# Swaps in a nanobody against an HxlR family regulator

Target, a bacterial HxlR family transcriptional regulator: MCRPPAVVVLSELPGRPCSIAAALEVVGDRWALLAVREVHLGAHRFSDVLAGTGAPRDRLAARLKDLVAAGVLERRPYQDAPPRSDHHLTEAGRELVPVLAALRTWGRRWAVEDEDASTG

Starting nanobody, numbered sequentially along its chain: DVQLVESGGGLVQPGGSLRLSCAYSGSTSGIIFMDWYRQAPGKERELVAGIFIGSTDYADSTNYADSVKGRFTISRDSAKNTVYLQMNSLKPEDTAVYYCNAEVNRGKKYYDYWGQGTQVTVSS

All structures and effects on binding here are a prediction model's presumably reasonable guesses, and none was measured.

## Design 1: S55H

Relative to the parent, the best design so far and here the starting nanobody, S55H weakened the predicted interaction. In CDR2, Ser55 had made a backbone-to-backbone hydrogen bond with target His40 and rested against target Leu41. Histidine kept both contacts and also reached target Gly42, so the contacts did not explain the decline. The swap was dropped.

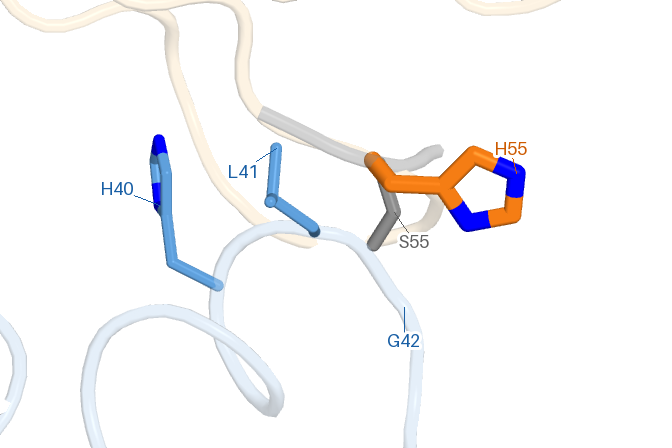
S55H beside target His40, Leu41 and Gly42, with the old side chain gray, the new one orange and target residues blue. Dashes in these pictures mark polar contacts in a single prediction; the text goes by what most predictions agree on, which may be fewer bonds.

## Design 2: N101Q

The computed consequence of N101Q was preserved binding. Asn101 in CDR3 had hydrogen-bonded to target Arg108, whereas the longer glutamine only grazed target Arg104 and Arg108. Framework residues Leu47 and Ser61 also lost touch with target Thr105 and Val97, respectively. None of these contacts seemed essential, and the parent stayed.

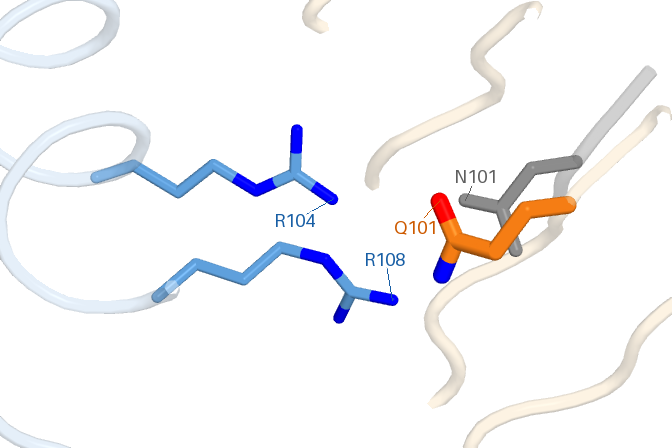
N101Q near target Arg104 and Arg108.

## Design 3: I32Y, G54Y, Y58R, Y110N

I judged I32Y, G54Y, Y58R and Y110N together a heavy loser for predicted binding. In the parent, CDR2's Tyr58 had nestled among target Val39, His40, His44, Leu89 and Arg94, hydrogen-bonding to target His88 and the Leu89 backbone. Nearby Gly54 had skimmed target His40, CDR1's Ile32 had touched target Leu41, and CDR3's Tyr110 had hydrogen-bonded to target Glu115.

The new design could not be placed reliably and was discarded. An arginine beside target Arg94 may have been a poor substitute for a snug aromatic ring, but no swap could be blamed alone.

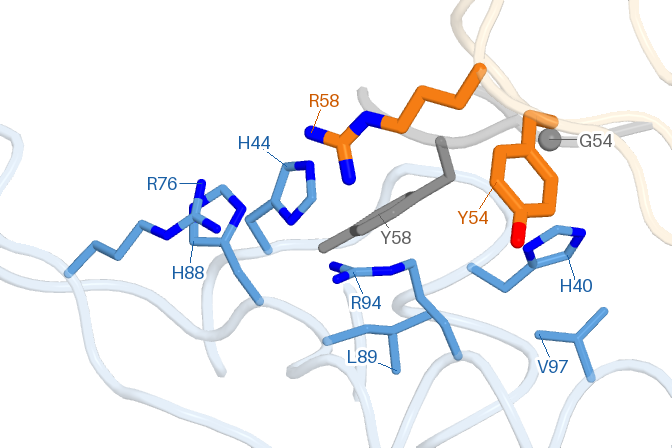
Y58R and G54Y with target residues including His40, His44, His88, Leu89 and Arg94.

## Design 4: Y113Q

As I read the prediction, Y113Q was a non-event for binding. Tyr113 in CDR3 had leaned on Thr119 near the target's C-terminus, while glutamine found no lasting partner. Binder Tyr110 picked up target Val112, and binder Leu47 and Phe52 let go of target Thr105 and Leu41, respectively. The ring at 113 appeared dispensable, though the parent was kept.

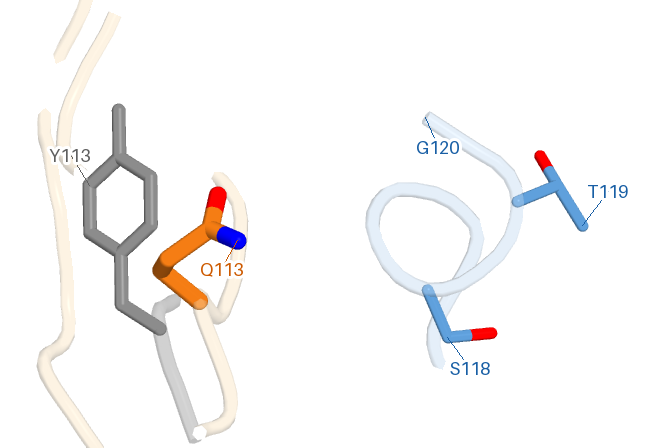
Y113Q alongside target Ser118, Thr119 and Gly120.

## Design 5: D35Q, G54Y, D57N, D112E

Compared with the parent, D35Q, G54Y, D57N and D112E made the modelled interaction far weaker. CDR1's Asp35 had formed salt bridges with target Arg104 and Arg108, and CDR3's Asp112 had also paired with that Arg108. In CDR2, Asp57 had hydrogen-bonded to target His44, and Gly54 had brushed target His40.

No trustworthy arrangement emerged, and the swaps were dropped. Removing the charge at 35 or crowding position 54 with a ring could each have hurt, but their effects were not separated.

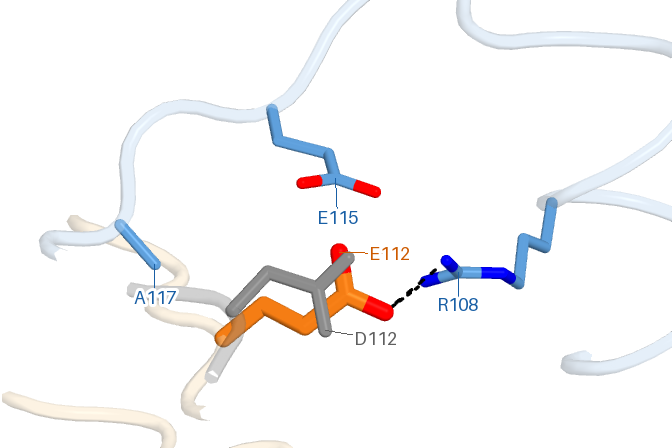
D112E with target Arg108, Glu115 and Ala117.

## Design 6: K109R, D112L

The expected consequence of K109R and D112L, both in CDR3, was essentially unchanged binding. Neither lysine nor arginine at 109 engaged the target steadily. Binder Asp112 had bridged to target Arg108 while sitting near the like charge of target Glu115. Leucine lay against both and made a backbone hydrogen bond with target Ala117, while binder Phe52 lost target Leu41. New packing and relief from repulsion perhaps offset the missing salt bridge. The parent remained.

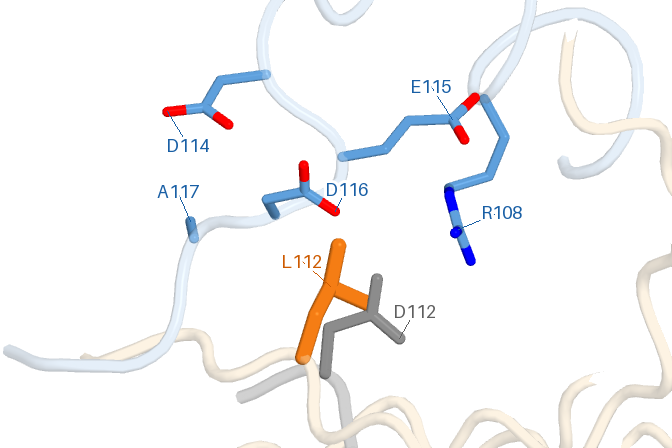
D112L among target Arg108 and the stretch from Asp114 to Ala117.

## Design 7: F52M, I53M, T56S, E103L

I rated the combination of F52M, I53M, T56S and E103L a major loser for computed binding. Phe52 in CDR2 had fitted against target His40, Leu41, Val97, Leu100 and Ala101, a largely nonpolar helical patch. The backbone of neighboring Ile53 had hydrogen-bonded to target His40, while binder Thr56 had no regular partner. CDR3's Glu103 had formed salt bridges with target Arg104 and Arg108.

The new complex was too uncertain to interpret, and the design was set aside. Losing the ring, the acid or both may have been responsible.

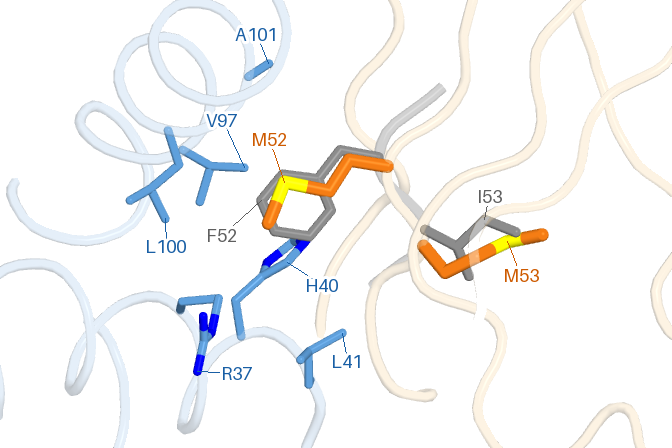
F52M and I53M with target residues including His40, Leu41, Val97, Leu100 and Ala101.

## Design 8: F52H

To my eye, F52H was a large loss for predicted binding. This lone CDR2 swap left the nanobody without a dependable placement, so phenylalanine stayed. Histidine is also flat and aromatic, but it is smaller and more polar. I inferred that the patch around target Val97, Leu100 and Ala101 needed hydrophobic bulk that a ring shape alone did not supply.

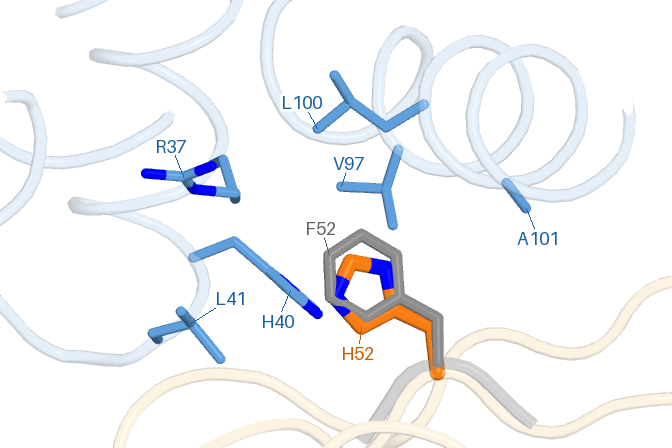
F52H with target Arg37, His40, Leu41, Val97, Leu100 and Ala101.

## Design 9: D35F, Y58S

Against the parent, D35F and Y58S made the predicted interaction much weaker. Phenylalanine at CDR1 position 35 touched target Arg104 but gave up the salt bridges to it and Arg108. Serine at CDR2 position 58 contacted and hydrogen-bonded to target His40 only, leaving the rest of the tyrosine's site.

Among other shifts, binder Asp57 gained a hydrogen bond to target His88, and binder Asn101 lost its bond to target Arg108. Lost charge pairing and lost packing were both plausible causes, and neither swap was kept.

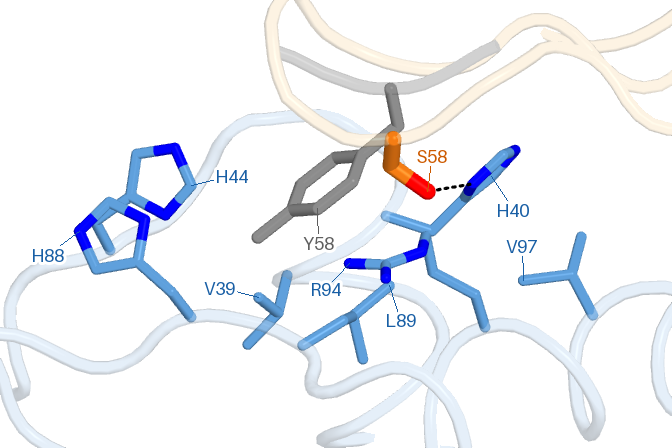
Y58S with target residues including Val39, His40, His44, Leu89 and Arg94.

## Design 10: D57E, K109R, D112L, Y113P

The modelled consequence of D57E, K109R, D112L and Y113P was strengthened binding. In CDR2, Glu57 kept aspartate's hydrogen bond to target His44 and, being a carbon longer, reached the target's strands for a hydrogen bond with His88 and a salt bridge with Arg76. In CDR3, Arg109 stayed unengaged, Leu112 traded a salt bridge for packing against target Arg108, and Pro113 left target Thr119 and merely skimmed Ser118.

Elsewhere, the backbone of binder Gly54 bonded to target His40, and binder Glu103 lost its bridge to target Arg108. Because K109R and D112L had been neutral together, I suspected glutamate's extra reach, though no variant separated it from the proline. This design became the parent, with all four swaps.

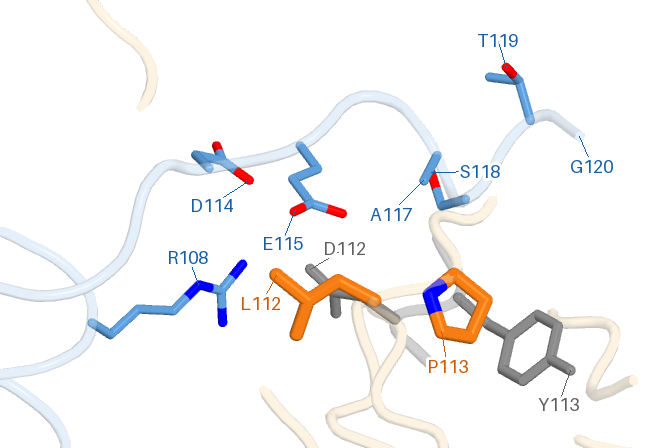
D112L and Y113P with target residues including Arg108, Glu115, Ser118 and Thr119.

## Design 11: I53L

I called I53L neutral for predicted binding. Both isomers hydrogen-bonded to target His40 through the CDR2 backbone, which probably made side-chain branching unimportant. Framework Tyr37 lost a hydrogen bond to target Arg108 at no evident cost. The parent kept isoleucine.

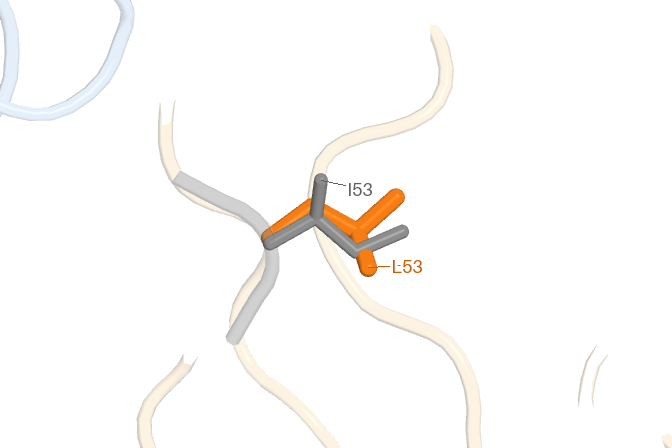
I53L, with no target residue near enough to be drawn.

## Design 12: F33G, T56S

The way I saw it, F33G with T56S was a gain for computed binding. Phe33 in CDR1 had rested on target Arg104, which glycine hardly reached. CDR2 position 56 had no steady partner before or after, and binder Ile53 lost its backbone bond to target His40. These contacts did not account for the improvement, and neither swap was tried alone. Both were carried forward.

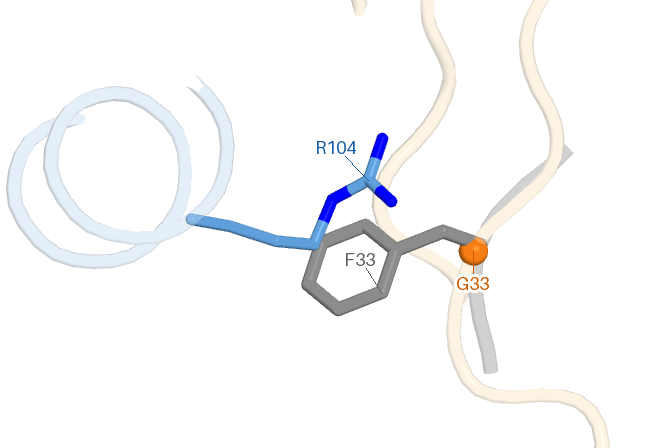
F33G next to target Arg104.

## Design 13: F52G, Y58D, R109G, L112D

Relative to the new parent, F52G, Y58D, R109G and L112D left the expected interaction far weaker. In CDR2, the swaps removed Phe52 from the nonpolar patch around target Val97 and Tyr58 from its site by target His44 and Leu89. In CDR3, they replaced the unengaged Arg109 and the leucine that had touched target Arg108.

No convincing complex resulted, and the parent stood. Losing both rings seemed the likeliest cause, especially as aspartate at 112 had been tolerated at the start.

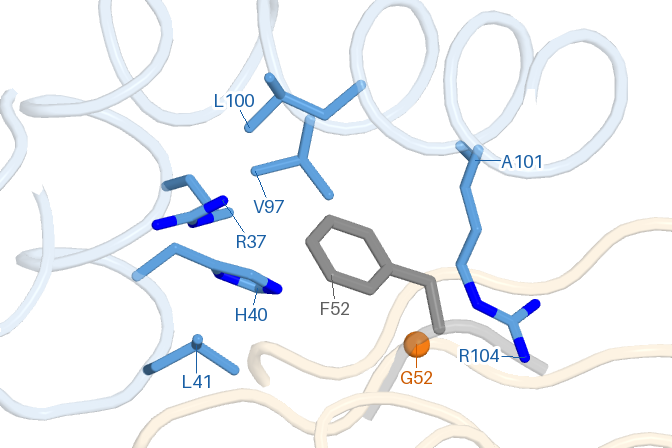
F52G with target residues including His40, Val97, Leu100, Ala101 and Arg104.

## Design 14: I53R

The predicted consequence of I53R was stronger binding. In this parent, CDR2's Ile53 had only brushed target His40 and Leu41. Arginine restored the backbone hydrogen bond to that histidine. Binder Ser55 now touched target Leu41 and used its side chain in place of its backbone to bond to the target's His40 backbone. Binder Gly54 and Glu57 lost their bonds to target His40 and His44, respectively.

With no new salt bridge, the benefit may have come from the loop settling differently. This design became the parent.

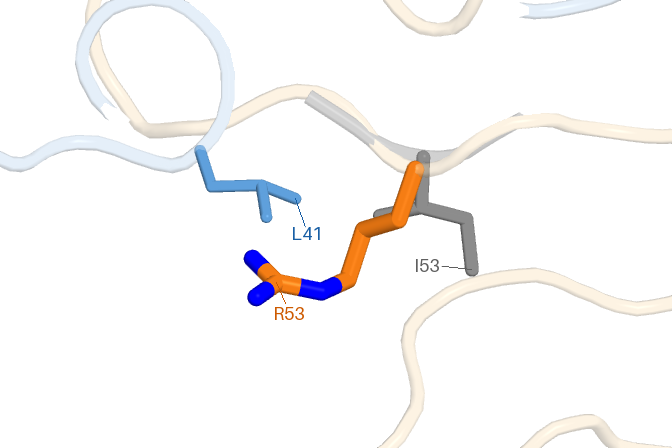
I53R near target Leu41.

## Design 15: G33R, F52D

I marked G33R with F52D a severe loser for modelled binding. Where CDR1's glycine had scarcely touched target Arg104, arginine pressed a like charge against it. CDR2's Asp52 formed a salt bridge with the same residue but abandoned target His40, Val97, Leu100 and Ala101. Binder Asp35 and Ile51 also lost their links to target Arg104. The new bridge apparently could not repay the repulsion and lost contacts, and both swaps were rejected.

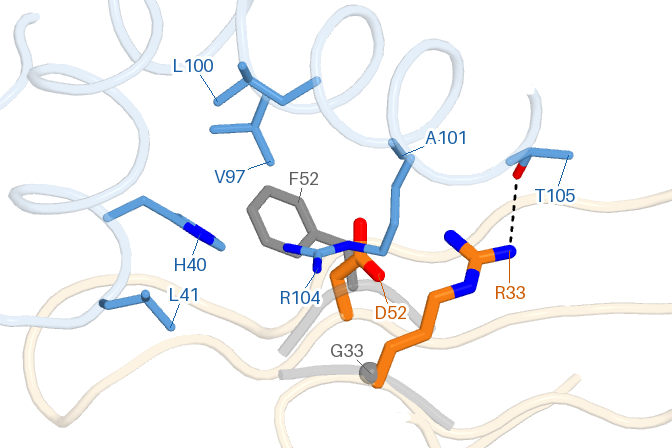
F52D and G33R with target residues including His40, Val97, Leu100, Ala101 and Arg104.

## Design 16: L112Q

In my reading, L112Q was a non-event for predicted binding. CDR3's leucine had lain against target Arg108, and glutamine hydrogen-bonded to it instead. Binder Glu103 shifted its packing from target Arg104 to Arg108, while binder Phe52 gained contact with target Arg104 and binder Ile51 lost its backbone bond there. Position 112 seemed to accept polar or nonpolar contact, and the parent was retained.

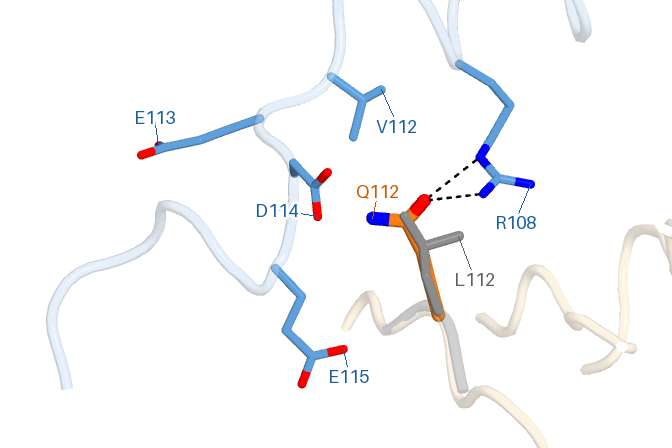
L112Q with target Arg108 and the stretch from Val112 to Glu115.

## The resulting nanobody and what the predictions favor

Design 14 was the best overall, carrying F33G, I53R, T56S, D57E, K109R, D112L and Y113P. It was predicted to bind far better than the start, with a confidently modelled interface.

Final sequence: DVQLVESGGGLVQPGGSLRLSCAYSGSTSGIIGMDWYRQAPGKERELVAGIFRGSSEYADSTNYADSVKGRFTISRDSAKNTVYLQMNSLKPEDTAVYYCNAEVNRGKRYYLPWGQGTQVTVSS

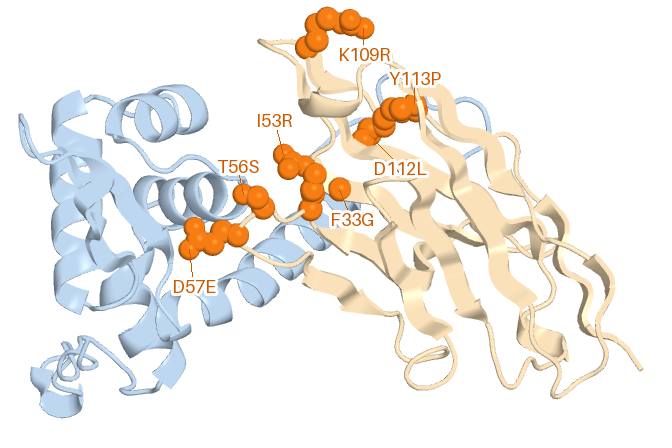
The whole final complex, with the target pale blue, the binder pale orange and side chains that differ from the start as orange spheres.

The predictions favor an interface built around CDR2, with a hydrophobic phenylalanine at 52 against target Val97, Leu100 and Ala101, and a tyrosine at 58 among target His40, His44, Leu89 and Arg94. Of these two, only Phe52 was tested alone. Arginine is preferred at 53, possibly for how the loop meets target His40. Glutamate at 57, which reaches target Arg76 and His88, belonged to a favored combination, as did glycine at 33 with serine at 56.

The target's basic Arg104 and Arg108 appear to suit acids at binder positions 35 and 103, although these were only changed alongside other residues. Binder positions 101, 109, 112 and 113 look more forgiving. The predictions argue against small or polar residues at 52 and, less directly, against removing the ring at 58, neutralizing Asp35, putting tyrosine at 54 or placing a positive charge at 33 beside target Arg104.